An exposed stretch of beta strand poses an awkward chemical problem. Its backbone offers hydrogen bonds, but water already satisfies them, and a binder must also suit the side chains alongside. On our target, a thioesterase domain-containing protein from Actinomycetota, those include acids, a histidine and a few greasy groups. All structures and binding effects described here come from computation, not measurement.

Target sequence: MKYTSKVYVRWADLDAFGHVNNAVYLTYAELARVDWGGKEFAPKQGSSVLVEMTVAHSEVDYLLPITKFGVDYDVNLWVESIGNTSFTMAYEVTRDGVVFAKMKTVQVMIDLAKMKSRPISENERQFLSKYLEK

Starting binder: GPYREYTFNLMNGGEPLALVFVYPYTEDPRGDYAAIIERLREIAKGLSPEARENIRGLVEMLEERMR

A model of the two together, with the target as the first chain:
């Protein structure tokens, strides 16, 4: 299934040309992913999210500039693929039926005590599989 | 016009390194992947053993996406 997060576009996000700075799009993806983990993986704990990971790779399709600020945009996200230690998320930034950007991120799960990659746990894999889209 | 940006985050000799590739947008990224793989292999020759290992994993990922 897919998940939708609301992301607020701030005045400060815009560059001198009145467009959301390209560097900010991946921040929107991160905010949406953290919201998703907090609400769907750990619904009762609030502080337990899928955060023990690093982003090894990202892709951003800049399709249309975002110029309207002070409002929420929808960030639609889903899991594209699941590996042994990593998984790929896909995202679309939308408002009023218009797609402004598409993104992908590859997260690698980290054992924080060892500061090394680790396998995706069974509990994590079951959760990610619910959002896997073909 | 629309475009796609690819970023690869690595550690090279204990220092963070980001490799960034930018292409005109196309719906099928497989041509970009092929070009990036070639560039990653060349770049890896000048990097630490850890960075070369990470690039090998990234190349495998891109190759799998092309199938």
């Amino acid at each position: 299934m897919k998940y939708t997060s609301k992301v607020y576009v701030r005045w400060a996000d815009l560059d001198a040309f009145g467009h959301v700075n390209n560097a900010v799009y991946l921040t929107y993806a991160e905010l949406a992913r953290v919201d998703w983990g907090g609400k769907e993986f750990a619904p009762k704990q609030g502080s337990s999210v899928l955060v023990e990971m690093t982003v090894a790779h990202s892709e951003v399709d800049y399709l249309l500039p975002i110029t309207k600020f002070g409002v929420d945009y929808d960030v639609n996200l889903w899991v594209e693929s699941i590996g042994n230690t990593s998984f790929t998320m896909a995202y679309e930034v939308t408002r009023d039926g218009v797609v402004f950007a598409k993104m992908k991120t590859v997260q690698v799960m980290i054992d924080l005590a060892k500061m090394k990659s680790r396998p995706i746990s069974e509990n994590e894999r079951q959760f990610l599989s619910k959002y896997l889209e073909k | 016009g629309p475009y796609r940006e690819y970023t690869f985050n690595l550690m090279n000799g204990g220092e963070p390194l980001a490799l960034v590739f930018v292409y005109p947008y196309t719906e099928d990224p497989r041509g970009d992947y092929a070009a990036i793989i070639e560039r990653l292999r060349e770049i890896a020759k000048g990097l630490s053993p850890e960075a070369r290992e990470n690039i090998r994993g990234l190349v495998e990922m891109l190759e799998e996406r092309m199938r």

The binder lays its first strand along target residues V55 to Y62, pairing backbone with backbone, while a loop and two helices add side-chain contacts. Each mutant is made from the current lead, the best design so far, beginning with this one.

## N9M and Y33N

Binder N9 hydrogen-bonds to the backbone of target V55 and A56, while Y33, on the binder's first helix, bonds to target E59. With N9M and Y33N, the binder is predicted to bind far less readily. No reliable bound arrangement emerges. Lost side-chain hydrogen bonds may be responsible, but the two swaps cannot be separated here.

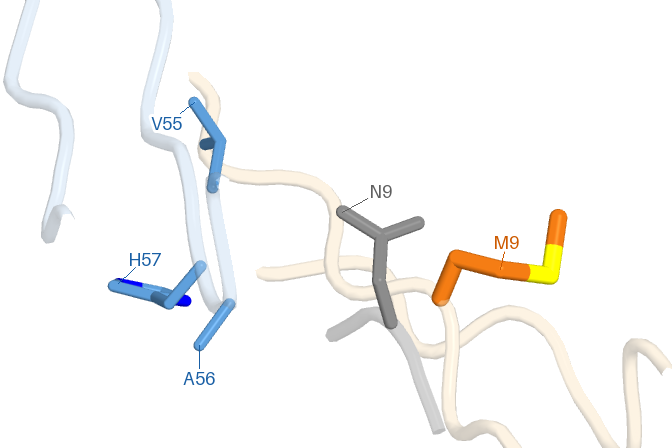
N9M, overlaid on the earlier pose, with the old side chain in gray, the new in orange and target V55, A56 and H57 in blue. Only one of the repeated predictions is pictured each time, with dashes for its possible hydrogen bonds; the text counts only contacts that most of the models share.

## R4Y

R4, on the binder's first strand, rests against target D61 and forms a salt bridge with it. Predicted binding after R4Y is far worse than that of the current lead. The mutant cannot be placed with confidence, plausibly because a rigid, neutral ring replaces a flexible, positive partner for the acid.

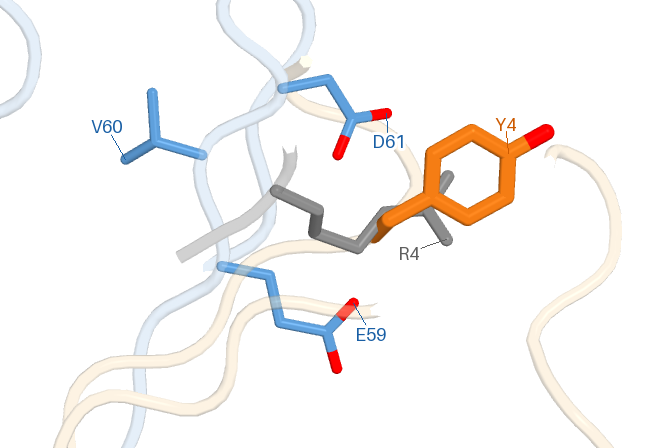
R4Y, overlaid on the earlier pose, near target E59, V60 and D61.

## E5Y

Binder E5 pairs its backbone with target V60 and leans against target Y62. E5Y seems to diminish modelled affinity sharply. No dependable pose remains to inspect, though one possibility is that tyrosine is too bulky to sit beside Y62 while the strands stay paired.

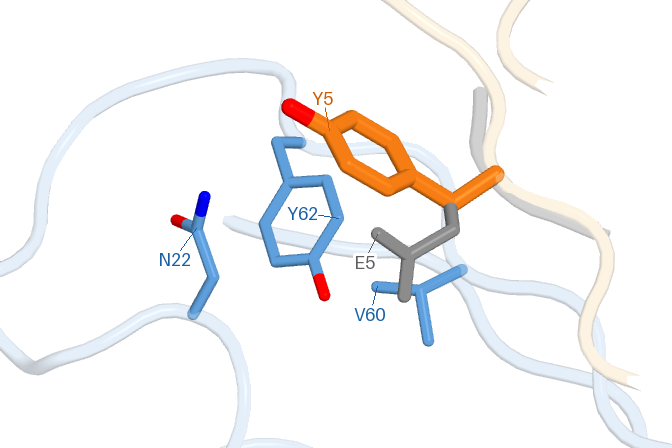
E5Y with target N22, V60 and Y62.

## N9G

This swap removes the side chain of binder N9, which reaches the backbone of target V55 and lies against A56. Carrying N9G, the binder is expected to bind much less readily. Its position on the target becomes uncertain. Like methionine, glycine lacks the side-chain amide, which suggests that this group helps fasten the end of the strand.

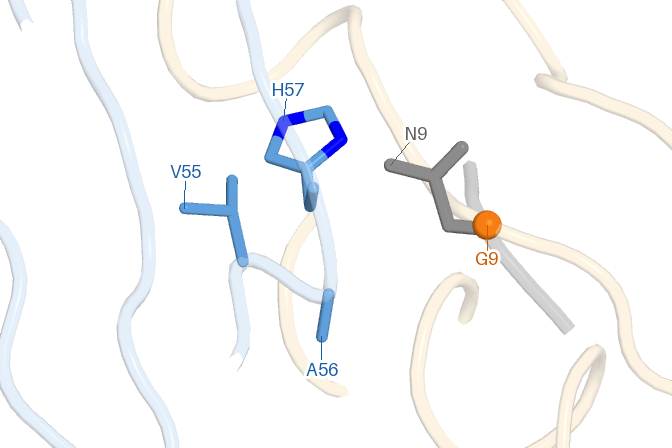
N9G, overlaid on the earlier pose, beside target V55, A56 and H57.

## F8N and Y25R

Binder F8 sits on the first strand against target H57, and binder loop residue Y25 covers target D61 and L63. Computed binding after F8N and Y25R is worse than the current lead's.

N8 hydrogen-bonds to H57, and R25 keeps both loop contacts while adding a salt bridge to D61. However, R25 lies near the target's positive K102, and binder T7 loses its backbone hydrogen bond to H57. These costs, or the missing rings, may outweigh the new bonds.

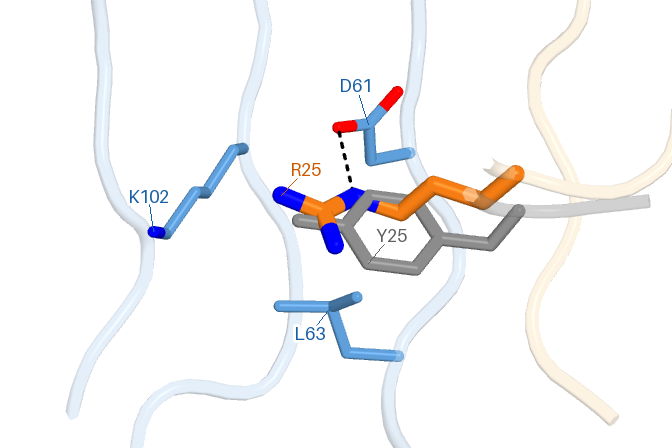
Y25R with target D61, L63 and K102.

## P2L and Y3M

Near the binder's N terminus, P2 touches target L63, while Y3 hydrogen-bonds to target N22 and both pairs with and nestles against target Y62. Together, P2L and Y3M appear to lower predicted affinity. L2 still meets L63, but M3 keeps only the backbone pairing. Losing the tyrosine's ring and hydroxyl is the likelier cause, although neither swap is tested alone.

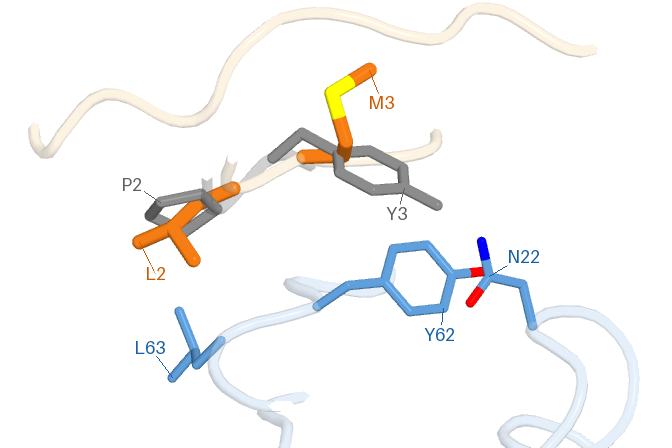
Y3M and P2L with target N22, Y62 and L63.

## Y33L

From the first helix, binder Y33 offers a hydrogen bond to target E59. With Y33L, the binder is predicted to bind about as before, and the lead is unchanged. L33 has no lasting target contact, while binder E5 gains a hydrogen bond to target Y62. The bond from Y33 looks dispensable, which casts suspicion on N9M in the first mutant.

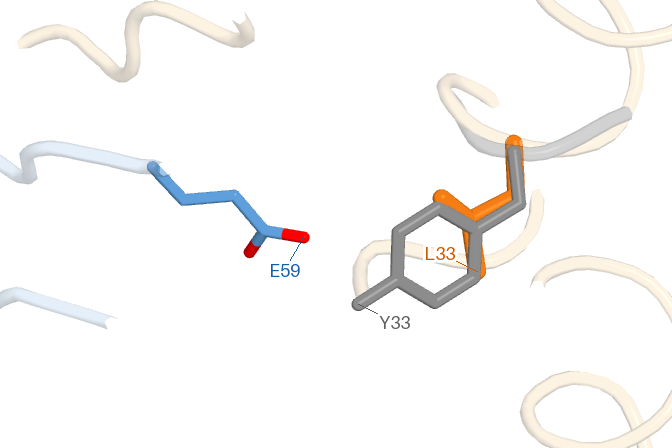
Y33L with target E59.

## R4N

Here a short, neutral amide replaces the binder arginine that pairs with target D61. Modelled binding after R4N falls far below the current lead's. No convincing complex forms, suggesting that polarity alone cannot stand in for arginine's charge and reach.

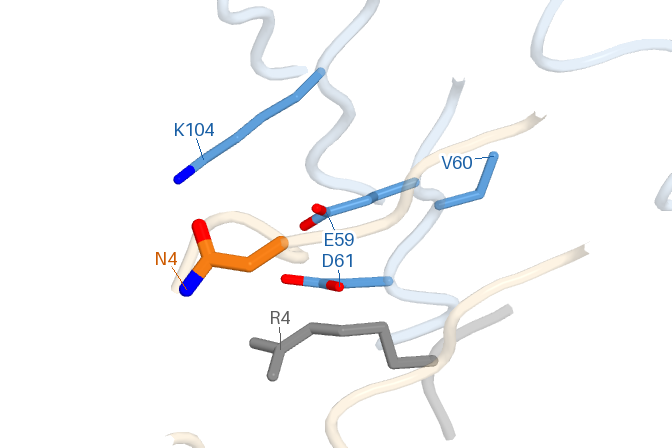
R4N, overlaid on the earlier pose, near target E59, V60, D61 and K104.

## F8Y

This swap adds a hydroxyl to binder F8, the ring lying against target H57. F8Y seems to cut computed affinity steeply. Y8 still meets H57, so the contacts do not explain the drop. Perhaps the hydroxyl is shielded from water without finding a partner.

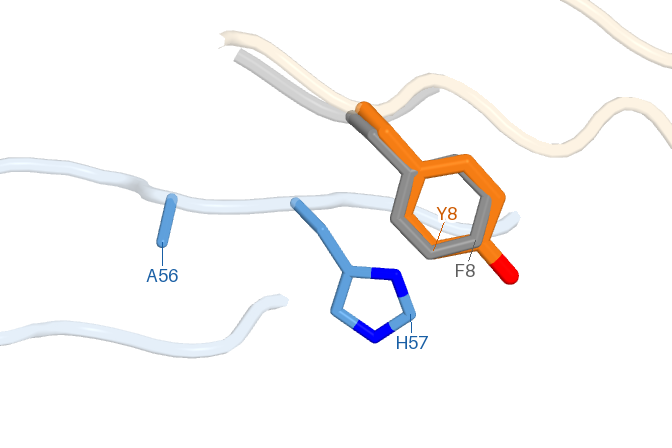
F8Y with target A56 and H57.

## F8L

Leucine keeps binder position 8 hydrophobic but removes the ring beside target H57. With F8L, the binder is predicted to bind far less readily. L8 retains that contact, and binder M61 even gains one with target V106, so again the contacts give no answer. Taken with the tyrosine and asparagine mutants, this hints that the position needs a side chain both flat and nonpolar.

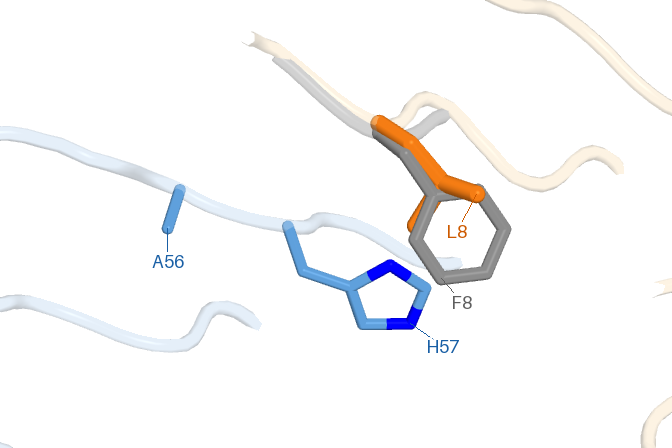
F8L with target A56 and H57.

## R4H

Histidine now takes the place of binder R4, the salt-bridge partner of target D61. Predicted binding after R4H is much worse than the current lead's. The mutant has no well-defined placement. Histidine is shorter than arginine and mostly uncharged at neutral pH, so it probably cannot sustain the ion pair.

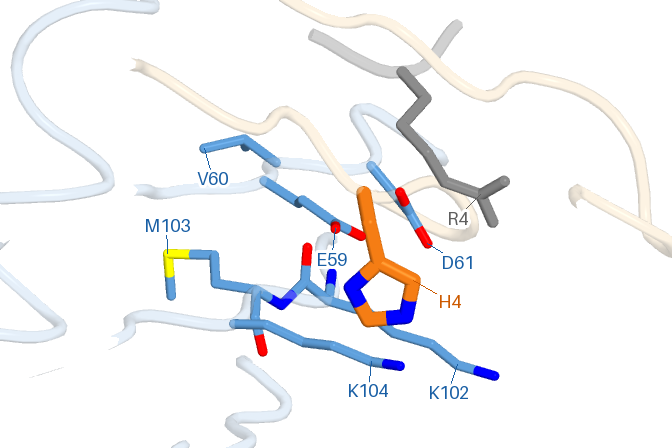
R4H, overlaid on the earlier pose, near target E59, V60, D61 and K102 to K104.

## T7D

Binder T7, midway along the paired strand, makes backbone hydrogen bonds with target H57 and S58. T7D appears to weaken modelled affinity greatly. Yet D7 keeps both bonds and adds another to S58, leaving the loss unexplained by contacts. Aspartate favors strands less than threonine does and is costly to strip of water, and either could matter.

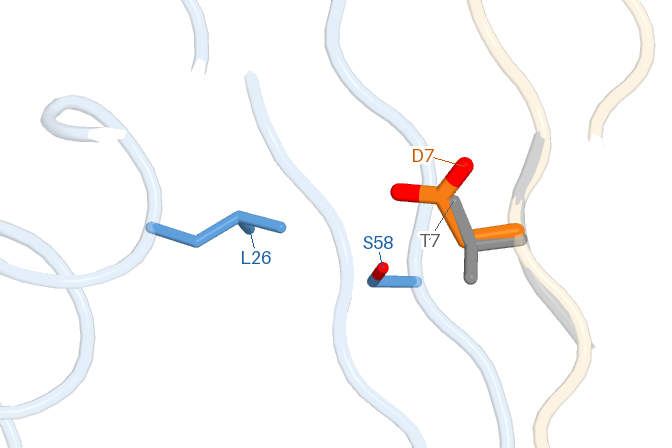
T7D with target L26 and S58.

## P2A and R4I

Binder P2 touches target L63, and binder R4 pairs with the charge of target D61. With P2A and R4I, the binder is expected to bind less readily. Both new residues keep touching those neighbors, but the salt bridge is gone, which probably accounts for the decline. The drop is milder than in the other R4 mutants, perhaps because isoleucine suits strands, though P2A may contribute.

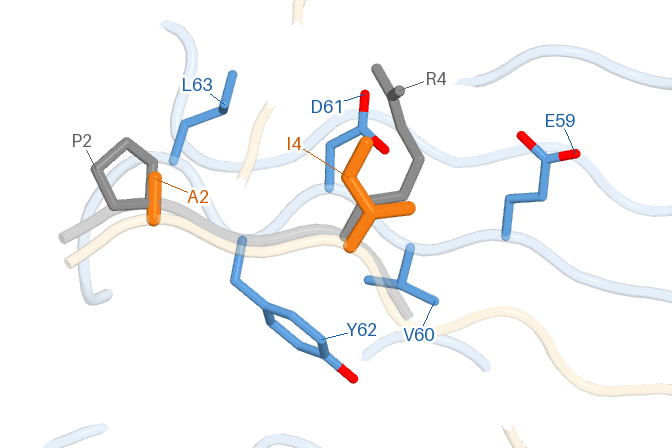
R4I and P2A with target E59 through L63.

## V22E

V22 sits on the binder's second strand and has no persistent contact with the target. Predicted binding after V22E is better than the current lead's, so the swap is carried forward. E22 makes no persistent contact either, leaving no direct explanation. An effect on the binder's own fold or surface charge is possible.

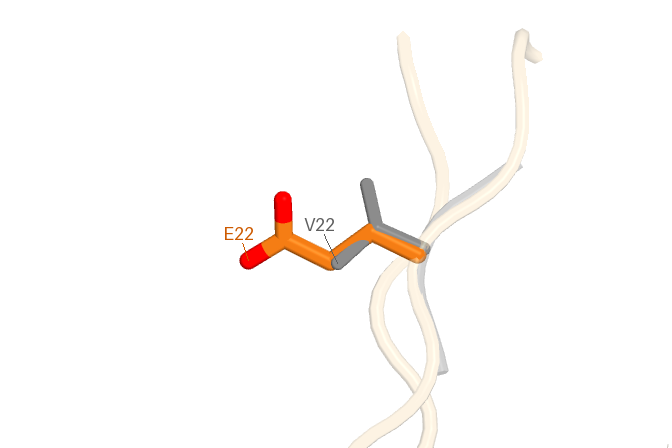
V22E, with no target residue close enough to draw.

## E5A and Y33W

In the current lead, binder E5 pairs with target V60 and leans on Y62, while binder Y33 touches and hydrogen-bonds to target E59. E5A with Y33W seems to diminish computed affinity. A5 keeps the backbone bond but loses Y62, and W33 has no stable hold on the target. Since Y33L is tolerated, E5A is a reasonable suspect, although tryptophan's bulk could carry its own cost.

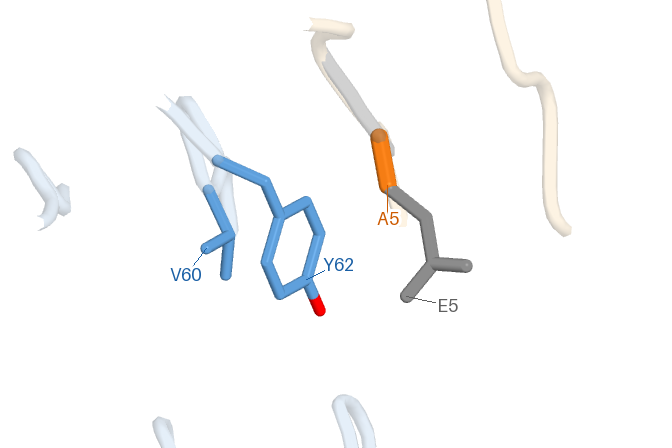
E5A with target V60 and Y62.

## R65H

R65, on the binder's second helix, forms a salt bridge with target E59. With R65H, the binder is predicted to bind less readily. H65 merely grazes target E80. As at binder position 4, histidine probably lacks the length and charge to partner the acid.

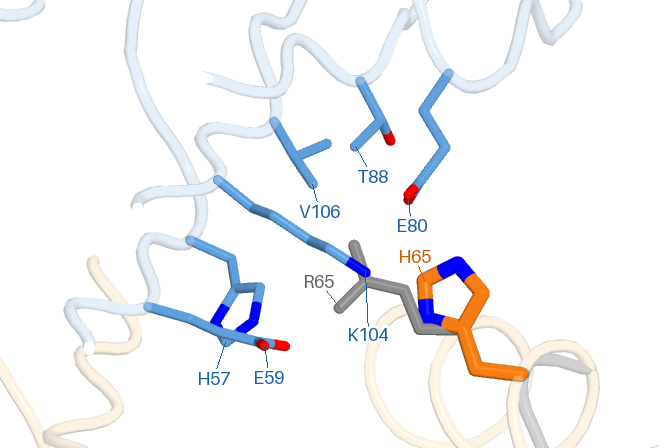
R65H with target H57, E59, E80, T88, K104 and V106.

## G1S and L58Y

G1, at the binder's tip, has no regular target contact, and L58, on its second helix, only brushes target A56 and H57. Modelled binding after G1S and L58Y is better than the current lead's, and both swaps join V22E.

Y58 settles against A56 and hydrogen-bonds to its backbone, while S1 stays unengaged and binder Y33 loses its bond to target E59. Tyrosine's longer reach and polar tip offer a plausible explanation, but the pair does not isolate its effect.

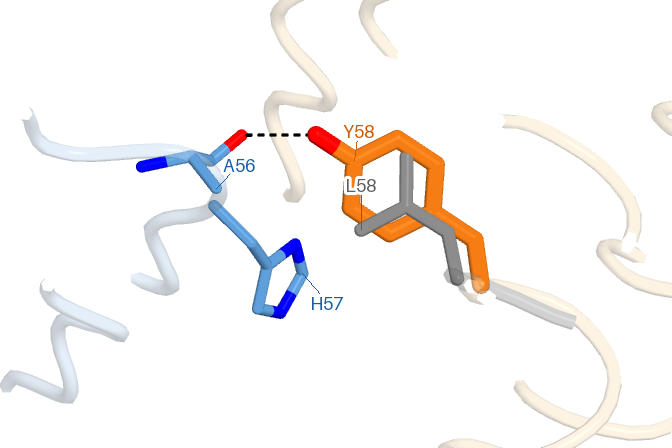
L58Y with target A56 and H57.

## E5P and Y6D

Binder E5 pairs with target V60 and touches Y62, and its strand neighbor Y6 lies across target H57 and E59. E5P with Y6D seems to reduce predicted affinity drastically. No trustworthy pose survives, and either swap could be responsible. Proline lacks the backbone NH used in strand pairing, while aspartate trades a ring for a negative charge near E59.

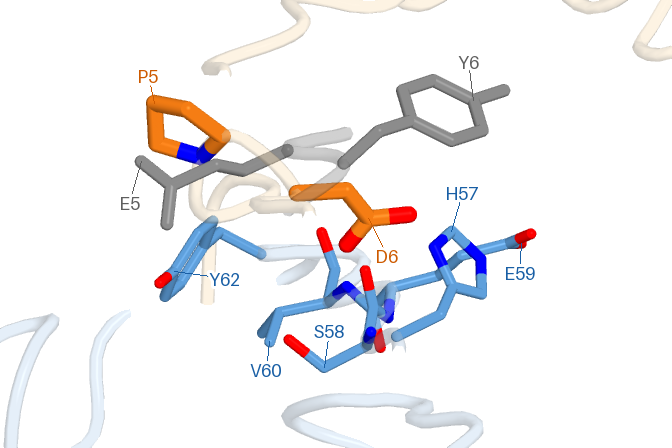
E5P and Y6D, overlaid on the earlier pose, near target H57 to V60 and Y62.

## E64D

Binder E64 lies on the second helix without any sustained target contact. With E64D, the binder is expected to bind much as before, and the swap is not kept. D64 is equally unengaged, so shortening this acid presumably changes little that the target encounters.

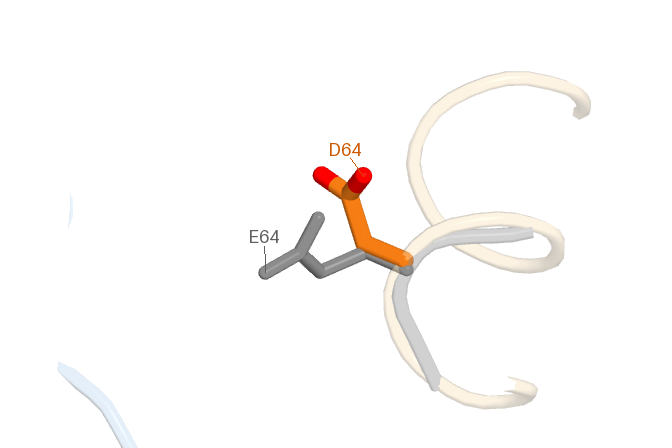
E64D, with no target residue close enough to draw.

## What this target wants

The best design overall carries G1S, V22E and L58Y. It is predicted to bind better than the starting binder, with a confidently modelled interface.

Final binder: SPYREYTFNLMNGGEPLALVFEYPYTEDPRGDYAAIIERLREIAKGLSPEARENIRGYVEMLEERMR

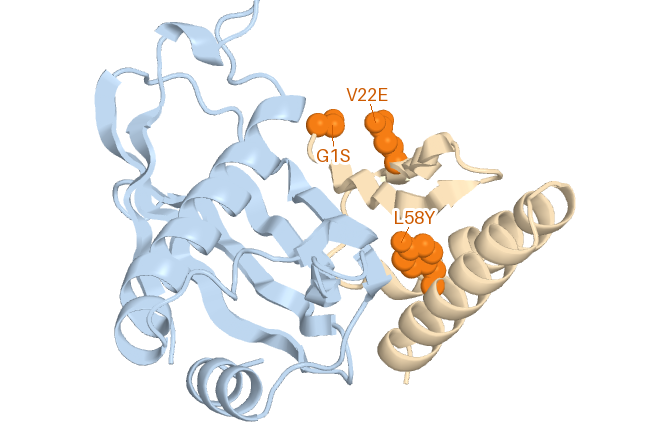
The final complex, with the target in pale blue, the binder in pale orange and the side chains changed by G1S, V22E and L58Y as orange spheres.

The predictions favor a binder strand, from position 3 to 9, that pairs with the backbone of target Y62, V60, S58 and A56. Along it they prefer the long positive R4 opposite target D61, the flat nonpolar F8 against target H57, threonine over aspartate at position 7, and the N9 amide beside target V55. Glutamate fares best among the residues tried at binder position 5. The binder's tyrosines at 3, 6 and 25 also look worth keeping, though that evidence comes from paired swaps.

On the binder's second helix, the favored design has R65 to meet target E59 and Y58 to reach the backbone of target A56. Binder positions 33 and 64 tolerate leucine and aspartate respectively, and V22E shows that a residue without steady contacts can still improve predicted binding.

The predictions discourage removing either salt bridge, putting glycine or proline in the pairing strand, and assuming that a similar side chain can replace F8. Nor do they reward extra hydrogen bonds automatically: a new polar group seems to help only where its shape and charge also suit the site.